How does an antibody grip a surface made mostly of loops, where prolines and other nonpolar side chains sit among charged groups and exposed backbone? It has to cover the greasy parts without leaving buried polar groups unpaired. That was the problem posed by this site on a HIT domain-containing protein from Alphaproteobacteria.

Target sequence: MPTPTPAYDPNNVFAKILRGEIPAERVCDSKHSFAFYDISPLAPIHVLVIPRGAYTDLHDFLSRASDEEILDFWKLVDKISAEQSLIPSGFRLVSNLGPDGGQEVPHFHVHLLGGRPLGPVLPSNR

Starting antibody Fv: VH: QVQLQESGPGLVKPSQTLSLTCSFSGFSLTTNGVFVGWIRQPSGKGLEWLAHIFGVDFKSYNPSLKSRLTISKDTSKNQVSLKITSVTAADTAVYFCAHLRGRINEQTYWGQGTLVTVSS VL: DIQMTQSTSSLSASVGDRVTITCRASQSIKMNLNWYQQKPGKAVKLLIYYADSLQSGVPSRFSGSGSGTDYTLTISSLQQEDFATYFCQQRDGFTFTFGQGTKLEIK

All structures and binding outcomes here came from computation, and none was measured. Numbering is sequential along each chain. Antibody residues are marked heavy or light, and their contact partners belong to the target.

The first mutant combined heavy p.Phe54Trp and p.Gly102Ile. Heavy Phe54, in CDR-H2, had rested on target Pro23 and Ala24, while heavy Gly102, in CDR-H3, had no lasting contact. The pair ranked far higher than the start and became the working design. The tryptophan touched only Pro23, but the isoleucine reached Ala24, Glu25 and Ile39, and the backbones of heavy 102 and 103 hydrogen-bonded to Glu25. Filling the space beside the glycine probably helped, although neither substitution was tested alone.

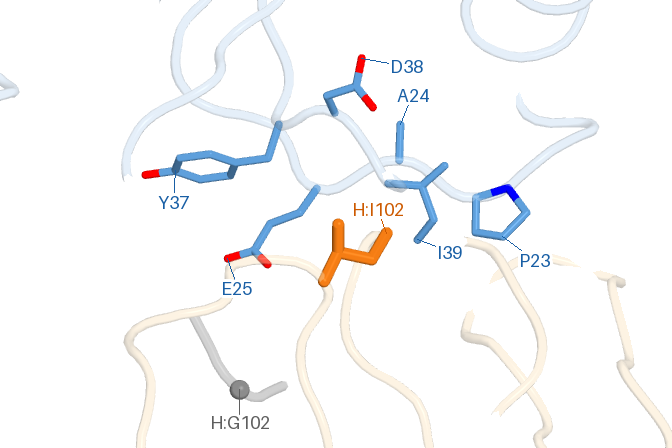
Heavy p.Gly102Ile near target Ala24, Glu25 and Ile39, with the old binder laid onto the new pose (old side chain gray, new orange, target blue). Throughout, dashed lines are the polar contacts of just the one model drawn; some don't hold up in repeat predictions, and the text doesn't count them.

Next came heavy p.Asn32Ser and p.Ile104Leu with light p.Lys30Gly. Heavy Asn32 had hydrogen-bonded to the target Ala24 backbone, heavy Ile104 had lain against Pro41 and Pro44, and light Lys30 had grazed Ser40 through Leu42. The set was predicted to be tolerated, ranking about level, and was not kept. Serine and glycine made no stable contacts, while leucine still covered both prolines, suggesting that a similar aliphatic side chain could serve there.

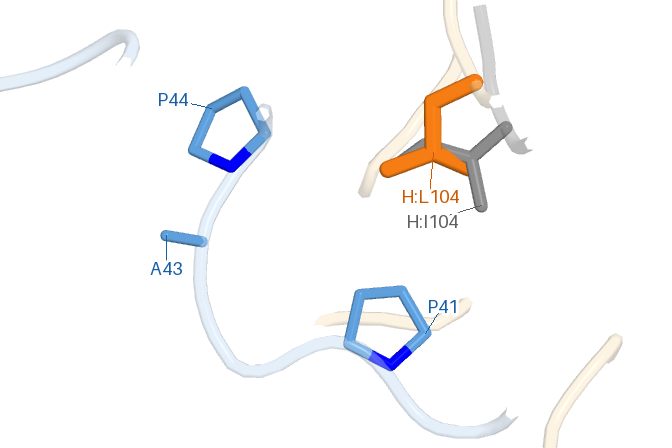
Heavy p.Ile104Leu beside target Pro41, Ala43 and Pro44.

Heavy p.Arg103Trp replaced a CDR-H3 arginine that formed a salt bridge with target Glu25 and leaned on Tyr37. This mutant ranked far lower. Tryptophan kept the backbone hydrogen bond to Glu25 and the Tyr37 contact, and added Pro41 and Pro44, but lost the salt bridge. A bulky neutral ring probably suited this acidic neighborhood less than a flexible cation did.

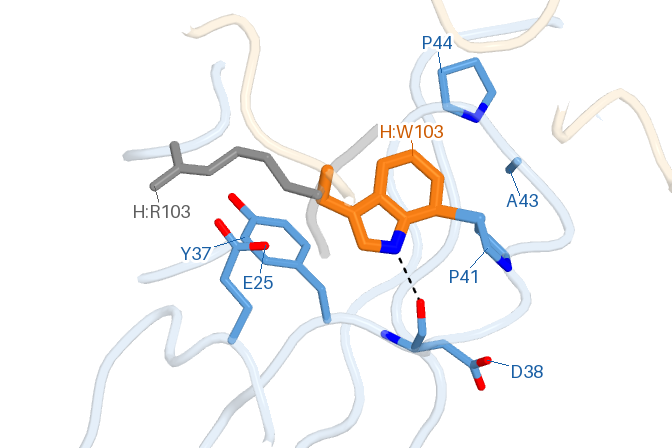
Heavy p.Arg103Trp among target Glu25, Tyr37, Pro41 and Pro44.

Heavy p.Gly33Glu and p.Phe58Tyr changed a CDR-H1 glycine that skimmed target Ala24 and Glu25 and a CDR-H2 ring seated on Pro23. Together they were predicted to be damaging. The glutamate formed a salt bridge with Arg26 and the tyrosine stayed on Pro23, but heavy Ile102 lost Ala24. The new charge pair may not have repaid the disturbed packing.

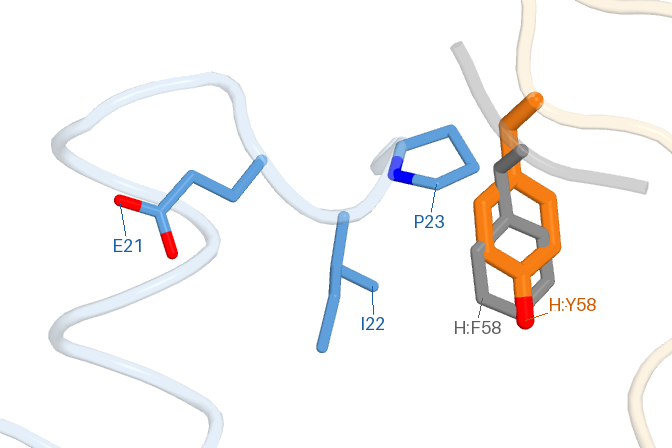
Heavy p.Phe58Tyr beside target Glu21, Ile22 and Pro23.

On the light chain, p.Met31Trp, p.Gly93Ile and p.Phe94Tyr went in together. Light Met31 had brushed target Arg116. In CDR-L3, the light Gly93 backbone had hydrogen-bonded to Ile39 and Ser40, and light Phe94 had covered Ile22, Pro23 and Ile39. The mutant ranked far lower. Its binding mode could not be modelled reliably, so crowding at the closely apposed glycine was only one possible cause.

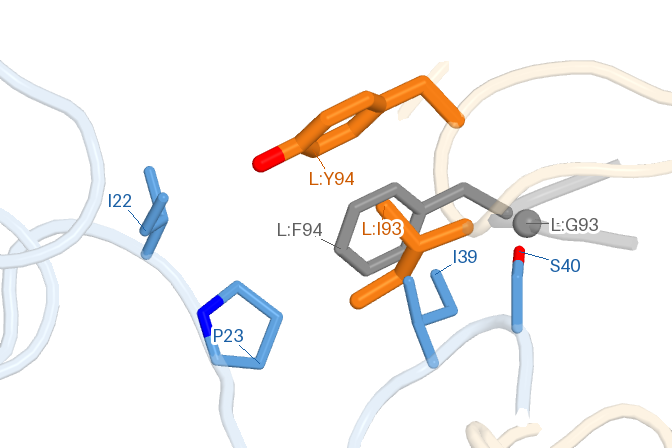
Light p.Phe94Tyr and p.Gly93Ile with target Ile22, Pro23, Ile39 and Ser40.

Heavy p.Val56Tyr and p.Ile104Gly altered residues that both lay on target prolines, the valine on Pro23 and the isoleucine on Pro41 and Pro44. The combination ranked lower. Neither replacement held a contact, and although other residues gained some packing, backbone hydrogen bonds from heavy Ile102 to Glu25 and light Gly93 to Ile39 disappeared. Giving up aliphatic cover on the prolines plausibly contributed.

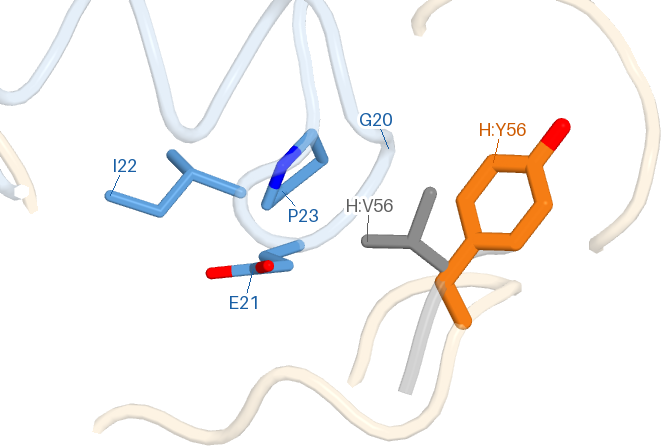
Heavy p.Val56Tyr by the target loop from Gly20 to Pro23.

Another mutant paired heavy p.Asp57Leu, at a position with no regular target partner, with light p.Gly93Val, at the glycine bonded to Ile39 and Ser40. It was predicted to be severely damaging. No dependable complex emerged to explain why, though a branched side chain at light 93 was again a suspect.

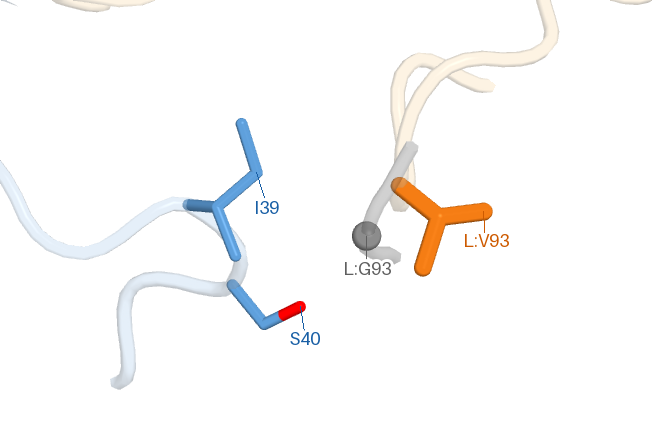
Light p.Gly93Val next to target Ile39 and Ser40.

In CDR-L1, light p.Lys30Leu and p.Met31Trp replaced residues with only glancing contacts, the lysine to target Ser40 through Leu42 and the methionine to Arg116. This pair ranked far lower. The antibody could not be placed with confidence, and the faint original contacts did not explain the drop. Tryptophan at light 31 had now appeared in two such mutants, though never alone.

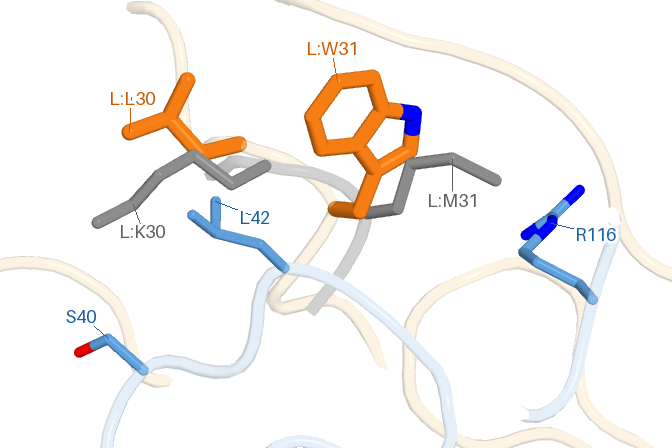
Light p.Lys30Leu and p.Met31Trp laid onto the earlier design's pose, near target Ser40, Leu42 and Arg116.

Heavy p.Ile104Phe and light p.Asn32Met both bordered target Pro41. The isoleucine had touched it and Pro44, while the asparagine had both touched it and hydrogen-bonded to its backbone. The result ranked lower. Phenylalanine found no stable contact, and methionine lay on Ser40 and Pro41 without the hydrogen bond. Bonds from heavy Ile102 to Glu25, light Asp92 to Ser40 and light Gly93 to Ile39 also went, suggesting that the larger side chains had shifted the fit.

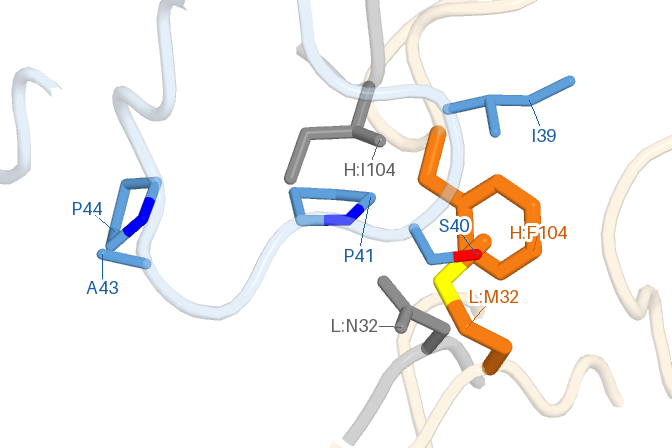
Light p.Asn32Met and heavy p.Ile104Phe around target Ser40, Pro41 and Pro44.

Heavy p.Gly33Lys and light p.Gly93Ser gave side chains to the glycine near target Ala24 and Glu25 and the one bonded to Ile39 and Ser40. They were predicted to be damaging. Lysine found no partner, serine only brushed Ile39, and packing on Ile22, Pro23 and Pro41 thinned elsewhere. Either site may have needed glycine's small size or backbone freedom.

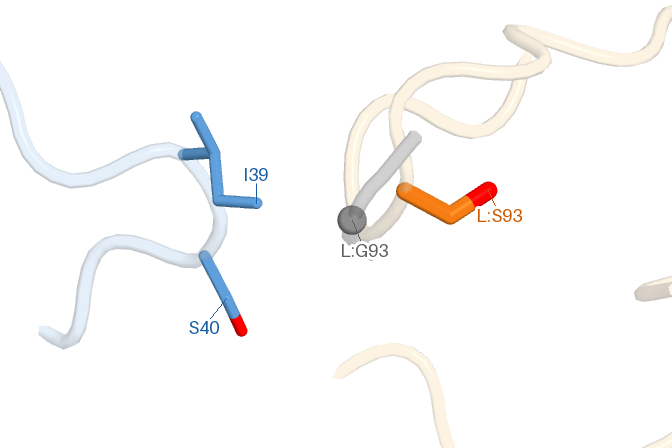
Light p.Gly93Ser beside target Ile39 and Ser40.

Heavy p.Phe58Asn, on its own, exchanged the ring on target Pro23 for a small amide. It ranked far lower. Asparagine still reached Pro23, but heavy Val56 lost that proline, and light Phe94 lost both it and Ile22. The ring therefore seemed to support a hydrophobic cluster spanning both antibody chains.

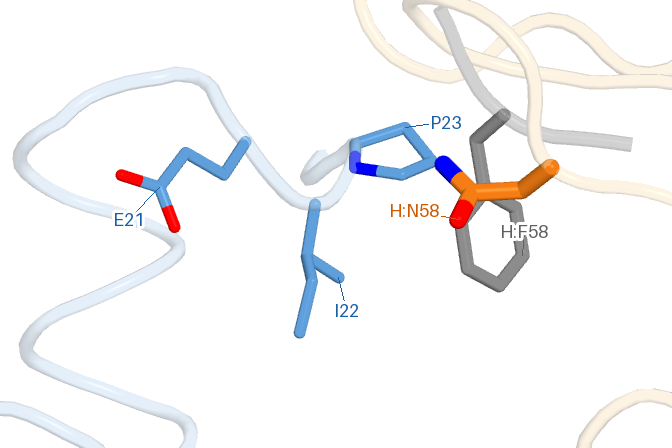
Heavy p.Phe58Asn near target Glu21, Ile22 and Pro23.

The next mutant combined the reversion heavy p.Trp54Phe with heavy p.Arg103Lys and light p.Asp92Leu. The tryptophan had sat on target Pro23, the arginine had engaged Glu25 and Tyr37, and the aspartate had hydrogen-bonded to Ser40. The set was predicted to be advantageous, and all three entered the working design. Phenylalanine kept Pro23, leucine lay against Ser40, and lysine retained Tyr37 and the backbone bond to Glu25 without the salt bridge, which was evidently dispensable here. Light Arg91 gained a hydrogen bond to the Ile39 backbone and light Tyr50 reached Pro41, while some packing on Ile22 through Ala24 was lost. A closer fit along Ile39 to Pro41 may have outweighed that loss, but no single substitution could be credited.

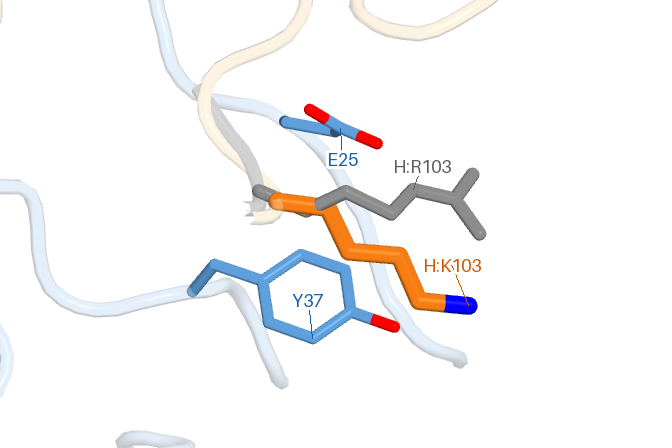
Heavy p.Arg103Lys with target Glu25 and Tyr37.

Heavy p.Val56Asn changed a valine that by now had no persistent target contact. It ranked higher and was carried forward. Asparagine hydrogen-bonded to the Gly20 backbone, heavy Ile102 gained Pro23 and Ala24, and heavy Asn32 gained Glu25. Pairing an amide with exposed loop backbone probably helped, even though the backbone bonds from heavy Ile102 to Glu25 and light Gly93 to Ile39 were lost.

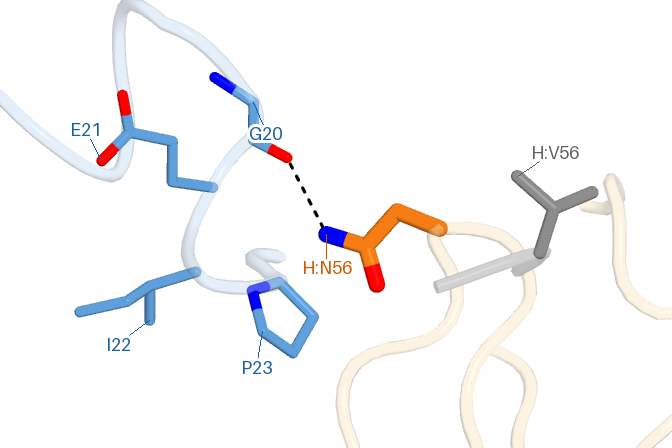
Heavy p.Val56Asn near target Gly20 through Pro23, with the old binder laid onto the new pose.

Heavy p.Asn56Gly then removed the side chain bonded to target Gly20. The substitution was predicted to be strongly damaging. Glycine made no lasting contact, and heavy Phe58 lost Ile22, supporting the idea that the amide held CDR-H2 against this loop.

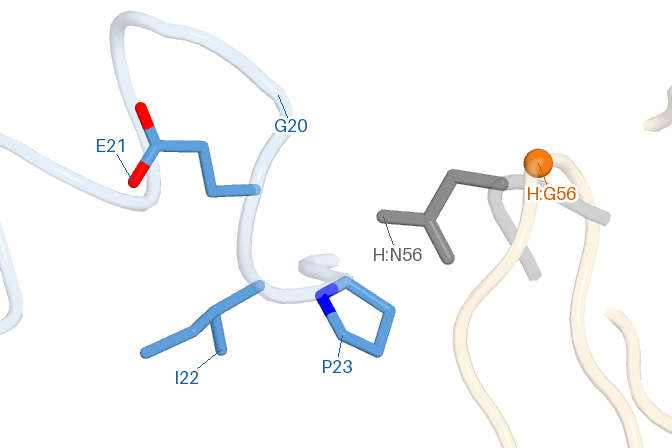
Heavy p.Asn56Gly alongside target Gly20 through Pro23.

Heavy p.Gly33Arg placed a long cation where glycine had just grazed target Glu25. It ranked lower than the working design. Arginine also merely grazed Glu25, forming no salt bridge, and neighboring heavy Asn32 left Glu25 and Arg26 for Pro23. Heavy Asn56 also reached Pro23, and heavy Ile102 regained its bond to Glu25. Since mutants with either charge at heavy 33 had ranked lower, size or backbone geometry seemed likelier causes than the sign of the charge.

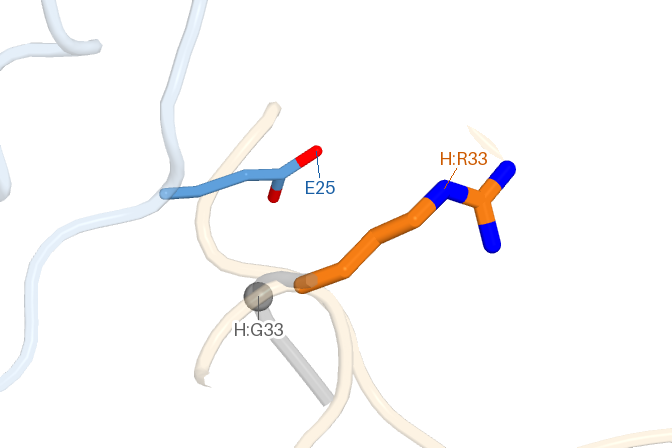
Heavy p.Gly33Arg beside target Glu25.

The best design overall carried heavy p.Val56Asn, p.Gly102Ile and p.Arg103Lys with light p.Asp92Leu. It ranked far higher than the start, and its interface was predicted with confidence.

Final sequence: VH: QVQLQESGPGLVKPSQTLSLTCSFSGFSLTTNGVFVGWIRQPSGKGLEWLAHIFGNDFKSYNPSLKSRLTISKDTSKNQVSLKITSVTAADTAVYFCAHLRIKINEQTYWGQGTLVTVSS VL: DIQMTQSTSSLSASVGDRVTITCRASQSIKMNLNWYQQKPGKAVKLLIYYADSLQSGVPSRFSGSGSGTDYTLTISSLQQEDFATYFCQQRLGFTFTFGQGTKLEIK

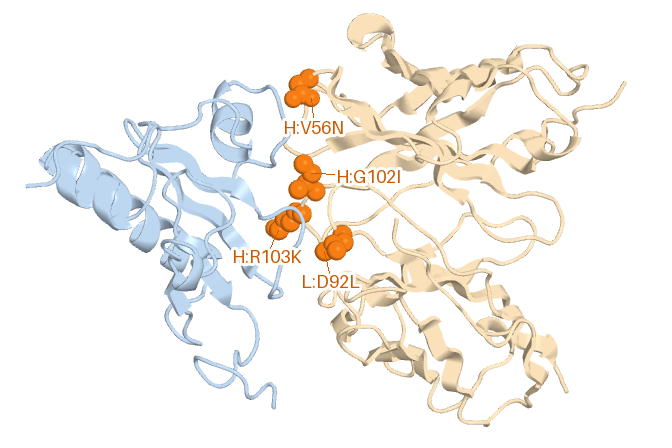
The whole final complex, with the target pale blue, the binder pale orange and side chains that differ from the start as orange spheres.

The predictions favored nonpolar cover over target Ile22, Pro23 and Ile39, shared among heavy Phe54, Phe58 and Ile102 and light Phe94, plus isoleucine or leucine at heavy 104 for Pro41 and Pro44. They also favored polar partners for exposed target backbone: heavy Asn56 for Gly20 most clearly, with light Asn32, Tyr50 and Arg91 along Ile39 to Ala43. A flexible cation suited heavy 103, and leucine fitted at light 92 beside Ser40. Salt bridges from heavy Arg101 to Glu25 and light Asp52 to Arg116 completed the modelled interface, though neither was varied.

Single substitutions argued against tryptophan at heavy 103, asparagine at heavy 58, glycine at heavy 56 and arginine at heavy 33. On the weaker evidence of combined mutants, the predictions also favored keeping glycine at light 93, avoiding tryptophan at light 31, and avoiding glycine or phenylalanine at heavy 104.